Engineer: The target is a transcription regulator AsnC/Lrp ligand binding domain-containing protein from the TACK group of archaea, and the binder is a 93-residue minibinder.
Target sequence: MEAYIFVKIAGQSDMCGYNRSVLERIAKIKGVKDAQLLFGDYDAIVFLDLPKIHDIENTVMEEIHLVEGVESTLTLLSVDDEVLE
Starting binder sequence: GPKKRVFLQSEVTRKKDKNGKESITMDRQIVDKKGKVLAEINVDLKSGKIKLIKIASKKGAKALDLLLELVANLEEDEDDDEEPLVFIIEVDN

Backbone model:
């Protein structure tokens, strides 16, 4: 199951490498397939691939959000509509 | 298949106040392909209390079950008086 996690990093490190260091720590998390810095309202995008929605949830809440500097996340994932039947 | 998809959108924000006290809030939505919110939940993760439940359609009832299943792992505050899950159901007319 694939999810995209937009990450806002606490915005006022004066160090140009700070966001990259945060992202490198995120990239070590199990299930992270890719992580890239962004320009815009979010500072990074993280791509997760994990077996279940619950695994994605736990990774966001118990792993990504525990990385120092992570201020907020927006998780986007799509599911087959049959889960609503 | 991937023919029909709905989207889970979950925004989690962690803030620290002047005293070093953290607050964590979560806003979760199930959204259809047209961007219509089928269900929404807003949770104060410090207290474990759900502040808002919104259901926009009959599909929203199933969407709410998915949101609640995901929230069940996030109740960490044991000092509340163990209030039951409180929710308000709105029908989008």
């Amino acid at each position: 199951m694939e999810a995209y996690i937009f990450v806002k990093i606490a915005g006022q490190s004066d160090m140009c490498g700070y966001n990259r260091s945060v992202l490198e720590r995120i990239a070590k998390i199990k299930g992270v397939k890719d992580a890239q810095l962004l320009f815009g309202d979010y500072d990074a995008i993280v791509f997760l691939d994990l077996p279940k929605i619950h695994d994605i949830e736990n990774t966001v809440m118990e792993e990504i959000h525990l990385v120092e500097g992570v201020e907020s996340t927006l998780t986007l994932l799509s599911v087959d509509d049959e889960v609503l039947e | 298949g991937p023919k029909k998809r709905v989207f889970l959108q979950s925004e989690v924000t962690r803030k620290k106040d002047k005293n070093g006290k953290e607050s964590i809030t979560m806003d979760r939505q199930i959204v259809d392909k047209k961007g219509k919110v089928l269900a929404e939940i807003n949770v104060d993760l410090k207290s474990g209390k759900i502040k808002l439940i919104k259901i926009a359609s009959k599909k929203g009832a199933k969407a709410l079950d998915l949101l609640l299943e995901l929230v069940a792992n996030l109740e960490e505050d044991e000092d509340d008086d163990e209030e039951p899950l409180v929710f308000i159901i709105e029908v989008d007319n």

Analyst: Every structure and every change in binding discussed here is a model's prediction; nothing has been measured in a lab.

Engineer: The first candidate is K4→E/L66→F. Position 4 is in the loop before the binder's strand 1, and position 66 is in helix 1. How does it fare?

Analyst: It is predicted to strengthen binding by a large margin, so it becomes the running best. In the start, the binder's K4 lies against the target's D81 and also holds it through a backbone-backbone H-bond. E4 keeps that bond but brings a negative charge near D81, which is also negative, so the contacts at position 4 don't explain a gain. L66 touches the target's I53, while F66 reaches V83 instead. A larger, aromatic side chain probably suits that greasy patch, but the two swaps arrive together and can't be credited separately.

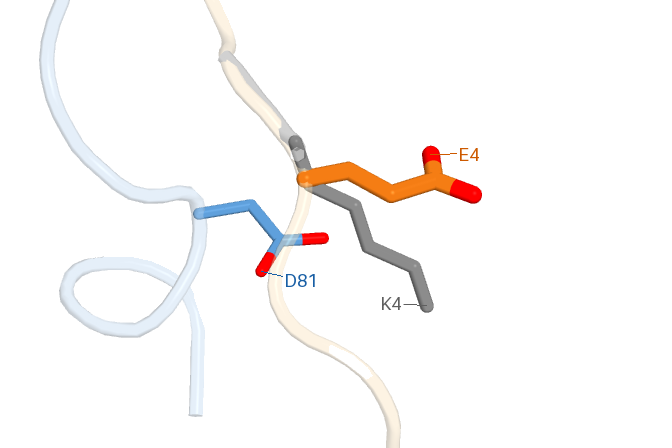
K4→E beside the target's D81, with the old side chain in gray, the new one in orange and the target in blue. Dashes in these pictures mark polar contacts in a single prediction; the text counts only contacts that most of the models share.

Engineer: Next is E4→K/V12→I. This puts lysine back at position 4 and lengthens the valine in strand 1.

Analyst: Computed binding goes down sharply, and the running best stays as it was. K4 still has its backbone bond to D81 and touches that residue again. I12 keeps V12's contacts with the target's M61 and H65 and its backbone pairing with T73, and adds a backbone H-bond to H65. The one clear loss is a salt bridge between the binder's R5 and the target's D80. That seems a small deficit for so large a drop, so the contacts explain it only in part.

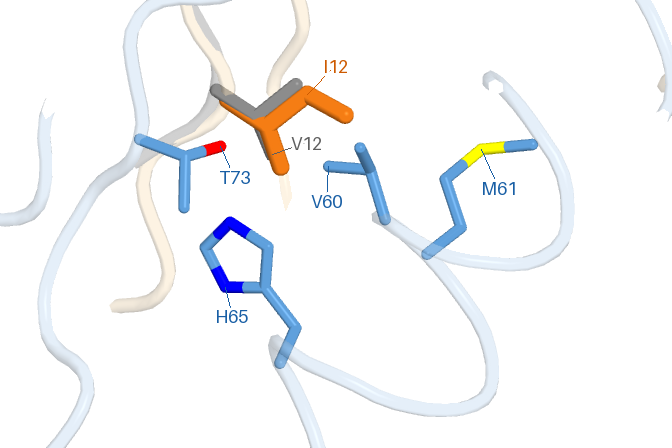
V12→I near the target's V60, M61, H65 and T73.

Engineer: What about S10→A/R28→V? Position 10 is in strand 1 and position 28 in strand 2.

Analyst: This pair is strongly disfavored by the calculation and is dropped. The model no longer places the binder with any confidence, so there are no new contacts to read. Before the change, S10 pairs backbone to backbone with the target's T75, and R28 forms a salt bridge with the target's E57. Valine has no charge to offer E57, which is a likely part of the problem, though S10→A could contribute too.

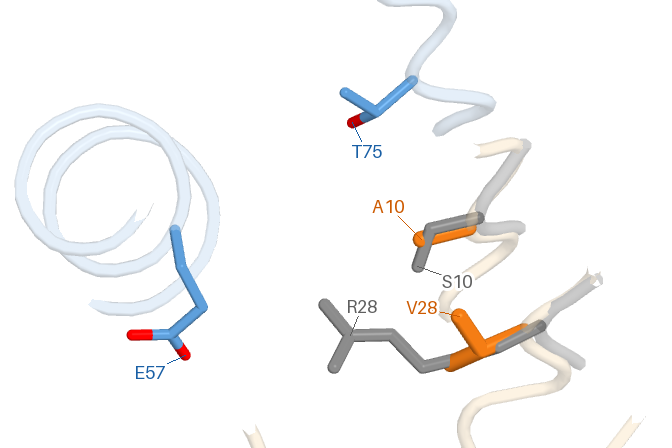
S10→A and R28→V, with the target's E57 and T75.

Engineer: The next candidate is E4→K/L8→I/V12→I, so the earlier pair returns with a swap at position 8 of strand 1.

Analyst: Predicted binding is reduced, though less severely than with E4→K/V12→I alone. The running best is kept. I8 holds L8's backbone pairing with the target's L77 and its side-chain contact there, and also reaches V79. K4 and I12 keep their backbone bonds to D81 and T73. Elsewhere, the binder's R5 loses its salt bridge with D80 and R14 loses contact with H65. The comparison hints that L8→I is tolerable, perhaps because isoleucine is as greasy as leucine.

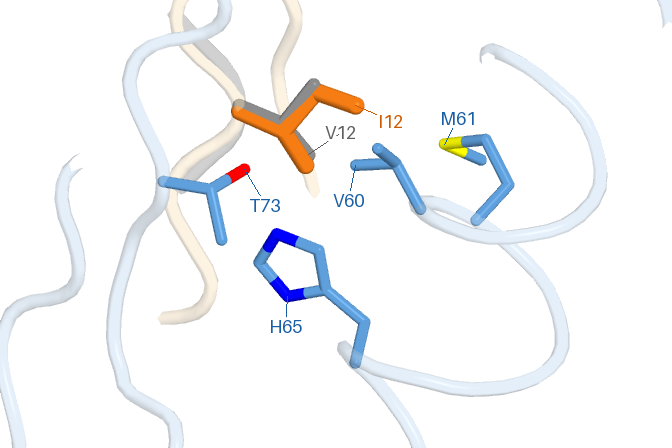
V12→I near the target's V60, M61, H65 and T73, in the candidate that also carries E4→K and L8→I.

Engineer: Now E4→K/S10→A.

Analyst: It is computed to be highly unfavorable, and the running best doesn't change. Again the model settles on no trustworthy placement. E4 and S10 had each held the target through backbone-backbone H-bonds, to D81 and T75. Alanine has a backbone too, so losing the serine side chain doesn't obviously explain the failure. The cause stays open.

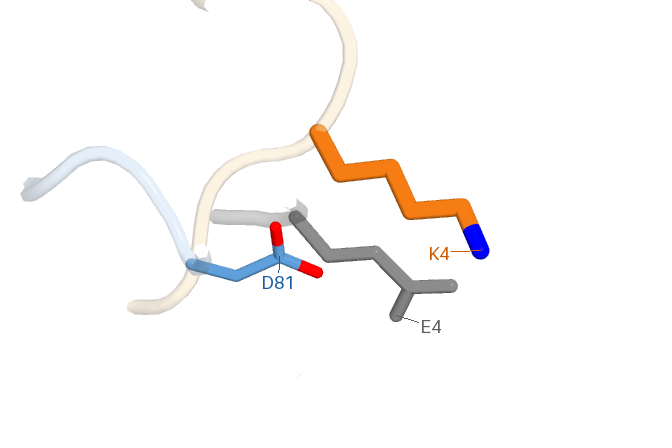
E4→K beside the target's D81.

Engineer: Then V12→I/R28→K, which keeps a positive charge at position 28.

Analyst: Predicted binding is essentially unchanged, and the candidate is not carried forward. K28 makes the same salt bridge with the target's E57 that R28 made, as expected when one positive side chain replaces another. I12 still touches M61 and H65 and pairs with T73. Two contacts do disappear: the binder's K59 loses its salt bridge with D81, and L74 moves off E57. So V12→I need not be costly when E4 is left in place, unless R28→K is offsetting a loss.

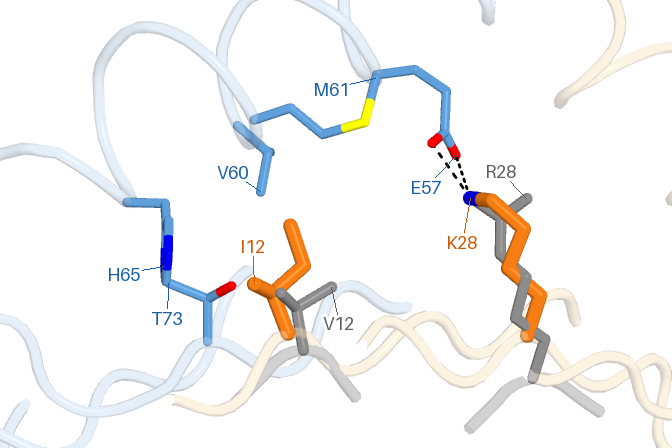
V12→I and R28→K, with the target's E57, V60, M61, H65 and T73.

Engineer: Consider E4→D/L38→V/K59→R. Position 38 is in strand 3 and position 59 in helix 1.

Analyst: This one is predicted to weaken binding, and the running best stands. D4 keeps both the backbone bond to the target's D81 and the awkward like charge, now in direct contact. R59 preserves K59's salt bridge with D81 and its contact with L84. L38 had only grazed L84, and V38 has no lasting contact at all, plausibly because it is smaller. The binder's R14 also moves away from H65. These are modest changes, and none can be singled out as the cause.

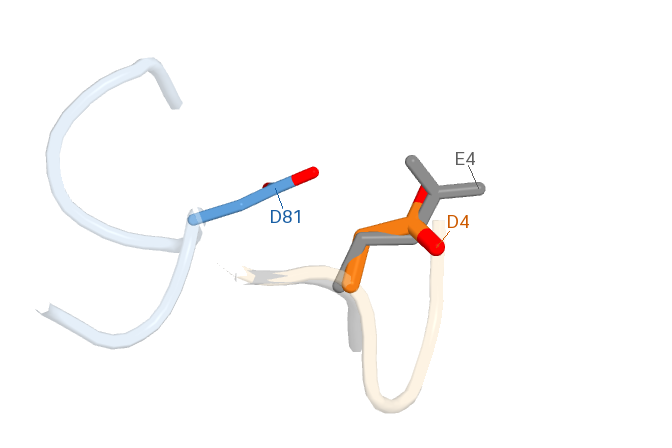
E4→D beside the target's D81.

Engineer: How about F7→W/R28→K, with a bigger aromatic ring in strand 1?

Analyst: The calculation sees about the same binding as before, so the running best is retained. F7 rests on the target's S78, while W7 spreads over L76, L77 and S78. K28 again keeps the salt bridge with E57. The wider aromatic surface brings more contact but no predicted benefit, and the binder's R14 loses its touch on H65, which may cancel some of the gain.

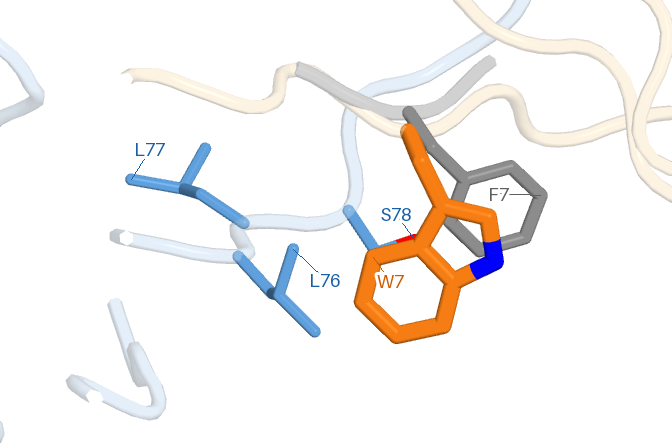
F7→W across the target's L76, L77 and S78.

Engineer: The next one changes three strand 1 residues: R5→K/L8→I/Q9→A.

Analyst: Predicted binding is improved, and this candidate becomes the running best. K5 keeps the salt bridge with the target's D80 and the contact with S78, but gives up R5's H-bonds to S78 and its contact with V79. I8 retains the pairing with L77 and adds V79. A9 only grazes L74, T75 and L76, where Q9 had lain against L76. Elsewhere, E11 gains an H-bond to Y42, while K59 loses its salt bridge with D81. The extra greasy contact from I8 is a reasonable explanation, but the three swaps can't be separated.

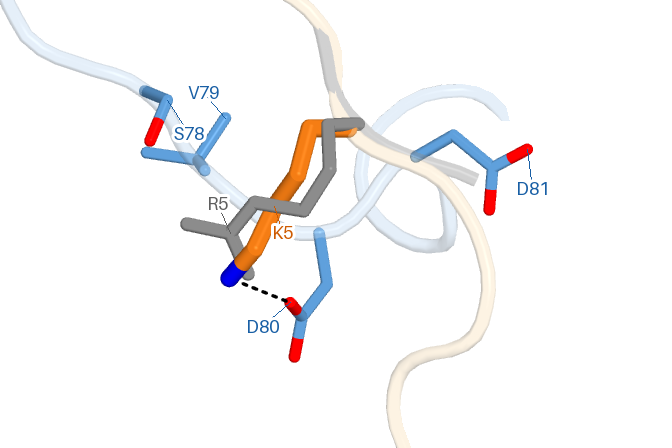
R5→K near the target's S78, V79, D80 and D81.

Engineer: On this new background, E4→K/V12→I comes up again.

Analyst: It is once more computed to be strongly unfavorable, so it is left out. K4 touches D81 and keeps the backbone bond, and I12 holds V12's contacts with M61, H65 and T73. The binder's V6 trades V79 for L84, and K59 regains its salt bridge with D81. Against that, the binder's D77 loses an H-bond to the target's H54. These contacts don't account for the size of the drop, but the pair has now failed on two backgrounds.

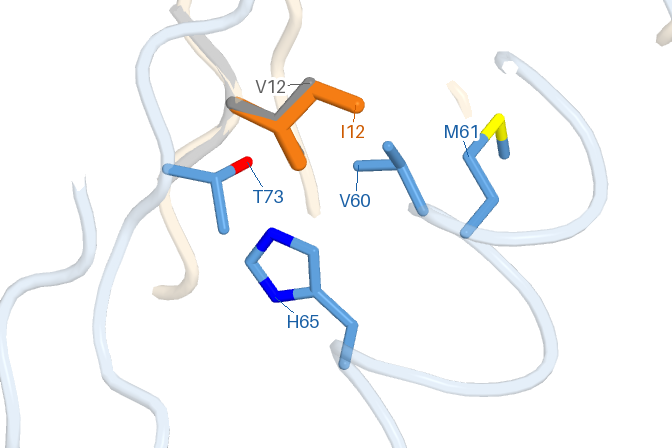
V12→I near the target's V60, M61, H65 and T73, on the newer background.

Engineer: Take E4→I/K62→E. Position 62 is in helix 1.

Analyst: Computed binding falls a long way, and the running best remains. The model has no reliable pose for this candidate. Previously E4 holds D81 through its backbone, and K62 sits against the target's L84 and E85. Putting a negative residue at 62, next to the negative E85, probably causes repulsion. E4→I could matter as well.

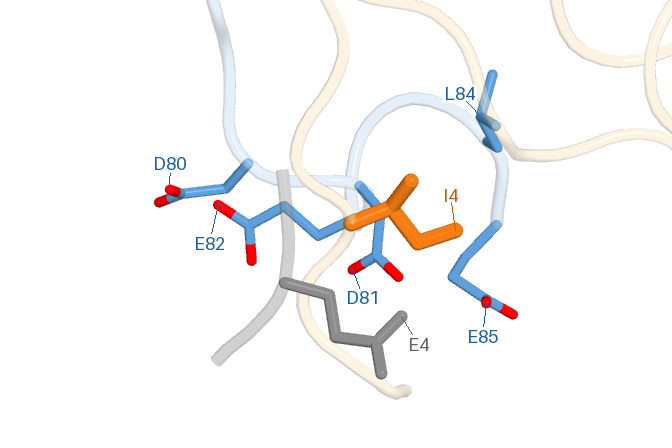
E4→I laid onto the earlier design's pose, with the target's D80, D81, E82, L84 and E85.

Engineer: And L38→R/D44→H/L74→K? Positions 38 and 44 are in strand 3, and position 74 is in helix 1.

Analyst: The calculation disfavors it heavily, and it goes no further. The predicted placement is lost. Before the swaps, L38 only skims the target's L84, L74 lightly meets E57 and M61, and D44 touches nothing steadily. Two greasy leucines at the edge of the interface become charged, which probably suits L84 and M61 poorly. Which swap matters most is unknown.

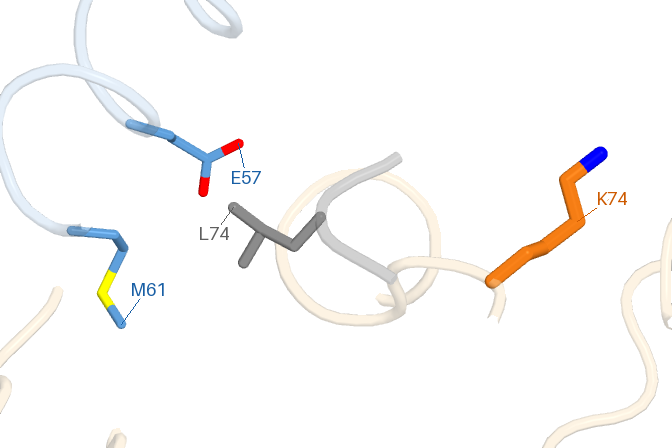
L74→K laid onto the earlier design's pose, with the target's E57 and M61.

Engineer: Next, E11→Y/V12→K/I24→Y, with two neighbors in strand 1 and one residue in strand 2.

Analyst: It is predicted to weaken binding greatly, so the running best is unchanged. Confidence in the pose disappears here too. E11 had an H-bond to the target's Y42, V12 covered M61 and H65 while pairing with T73, and I24 lightly touched M61. A charged lysine in place of valine is a likely poor match for M61, but all three positions changed at once.

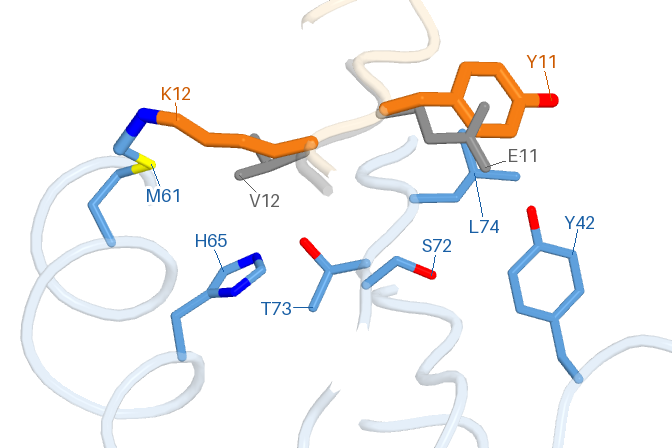
E11→Y and V12→K, with the target's Y42, M61, H65, S72, T73 and L74.

Engineer: What does K15→R/L45→F do? One is at the far end of strand 1, the other in a loop.

Analyst: Predicted binding is reduced by a wide margin, and neither swap is kept. Yet the pose survives, and F45 makes fuller contact with the target's M61 than L45 did. Position 15 has no steady contact before or after. The losses are elsewhere: the binder's E11 and D77 give up their H-bonds to Y42 and H54. Losing two polar contacts may contribute, but a drop this large isn't fully explained.

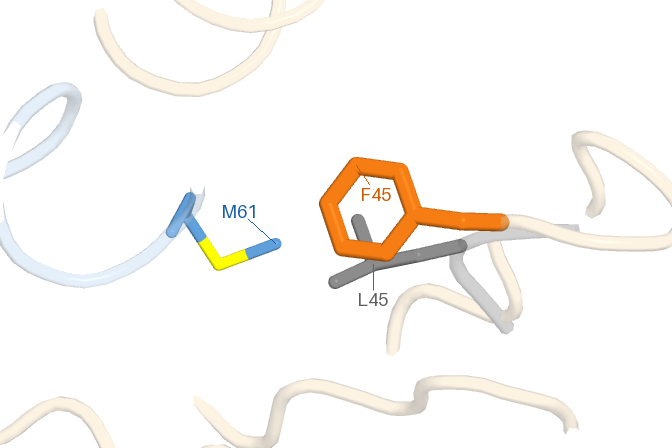
L45→F beside the target's M61.

Engineer: Now R28→K/E75→L, with position 75 in helix 1.

Analyst: The pair is favored by the calculation and becomes the running best. K28 maintains the salt bridge with E57, as it did in both earlier appearances, where predicted binding barely moved. Position 75 has no steady target contact with either residue. The only new contact is between the binder's K3 and the target's D80, where opposite charges should be compatible. E75→L may be helping indirectly, but the contacts can't show that.

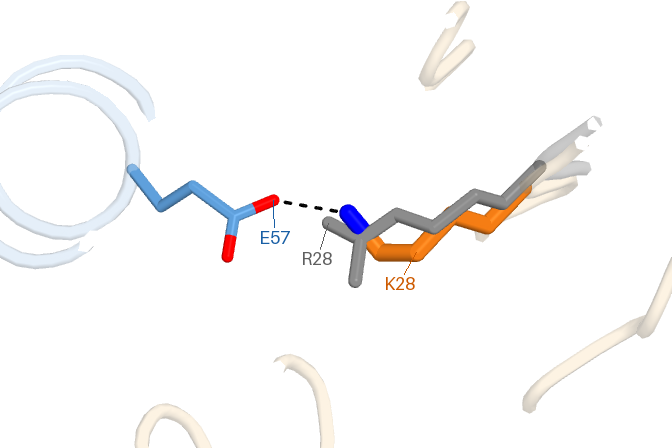
R28→K beside the target's E57.

Engineer: V12→S/L70→V follows. Position 70 is in helix 1.

Analyst: Computed binding goes down, and the running best holds. S12 still touches M61 and H65 and pairs with T73, while V70 keeps L70's contact with the target's I53 and adds E57. The binder's R14 and I24 also gain contacts around H65 and M61, though V6 loses V79. More contacts don't bring a better prediction here. Serine is smaller and more polar than valine, so it probably covers M61 less well.

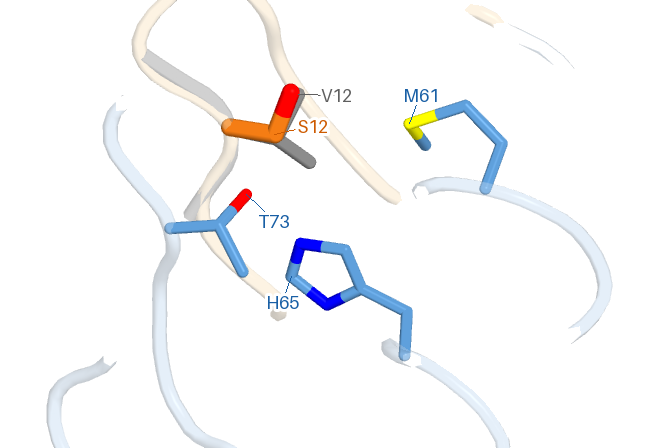
V12→S near the target's M61, H65 and T73.

Engineer: How does I24→K/E76→Y compare? Position 76 is in a loop.

Analyst: There is no meaningful change in predicted binding, so it is not adopted. K24 lies against the target's M61 more firmly than I24 did, probably because lysine's long carbon chain can rest on a greasy residue. Position 76 has no steady target contact either way.

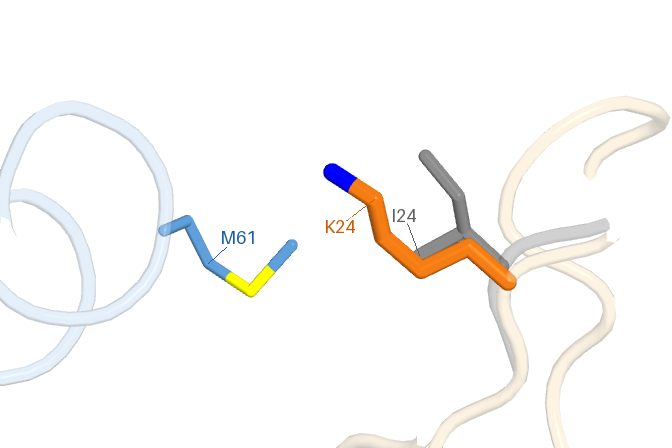
I24→K beside the target's M61.

Engineer: And E4→L/K62→Y?

Analyst: It is computed to be unfavorable, and the running best stays put. L4 keeps the backbone bond and touches D81, while Y62 still covers L84 and E85. What goes missing is charge: tyrosine lacks lysine's positive charge beside the negative E85, a plausible cost. E4→L may share the blame.

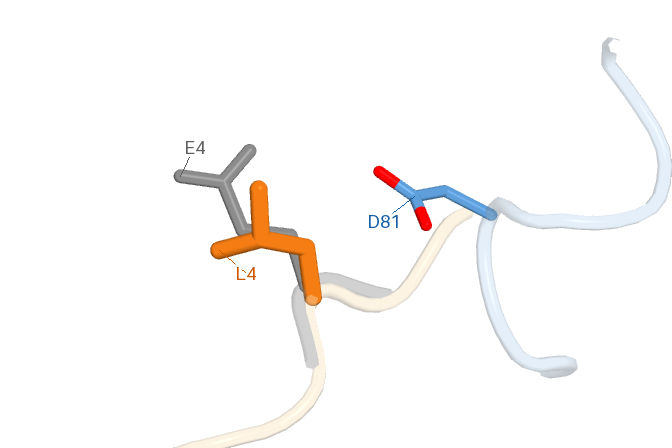
E4→L beside the target's D81.

Engineer: Which design comes out on top, and how does it compare with the start?

Analyst: The best is the one reached with R28→K/E75→L. It also carries K4→E, L66→F, R5→K, L8→I and Q9→A, and its binding is predicted to be far stronger than the start's.
Final binder sequence: GPKEKVFIASEVTRKKDKNGKESITMDKQIVDKKGKVLAEINVDLKSGKIKLIKIASKKGAKALDFLLELVANLLEDEDDDEEPLVFIIEVDN

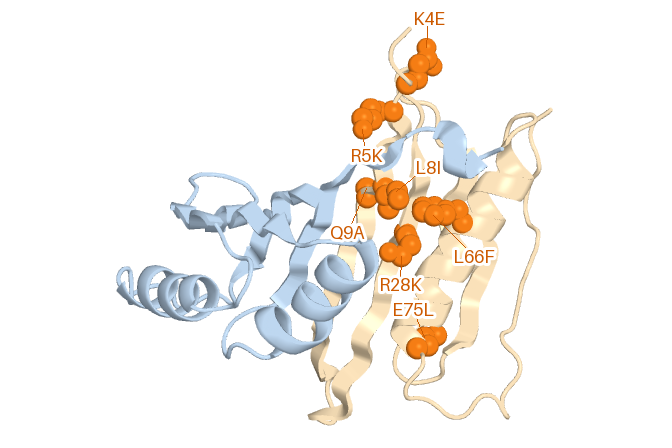
The whole final complex, with the target in pale blue, the binder in pale orange and the side chains that differ from the start as orange spheres.

Engineer: So what does this target want from a binder?

Analyst: The predictions favor a strand laid along the target's own strand from E71 to D81. In the binder, E4, V6, I8, S10, V12 and R14 pair with it backbone to backbone. Position 8 accepts a greasy leucine or isoleucine. Position 12 looks best as valine: isoleucine was neutral in one pairing and came with losses alongside E4→K, while serine and lysine both appeared in weaker candidates. S10 is worth keeping, since both candidates with alanine there did badly, though never alone.

Around that strand, positive charge suits the target's acids. K5 meets D80, K3 meets D80 and E82, and position 28 needs lysine or arginine for E57. K62 sits by L84 and E85, and both replacements there came with losses. Greasy side chains belong in helix 1, where F66 and L70 cover I53, F66 also reaches V83, and L74 meets M61.

Position 4 is the puzzle. Glutamate is favored despite lying near D81, and every candidate that replaced it with lysine, aspartate, isoleucine or leucine was predicted to be weaker, always with other swaps present. The predictions advise keeping it without explaining it. They also advise against removing the charge at position 28, placing a negative one at 62, or judging a swap by added contacts alone: F7→W and L45→F both gained contact without any predicted gain in binding.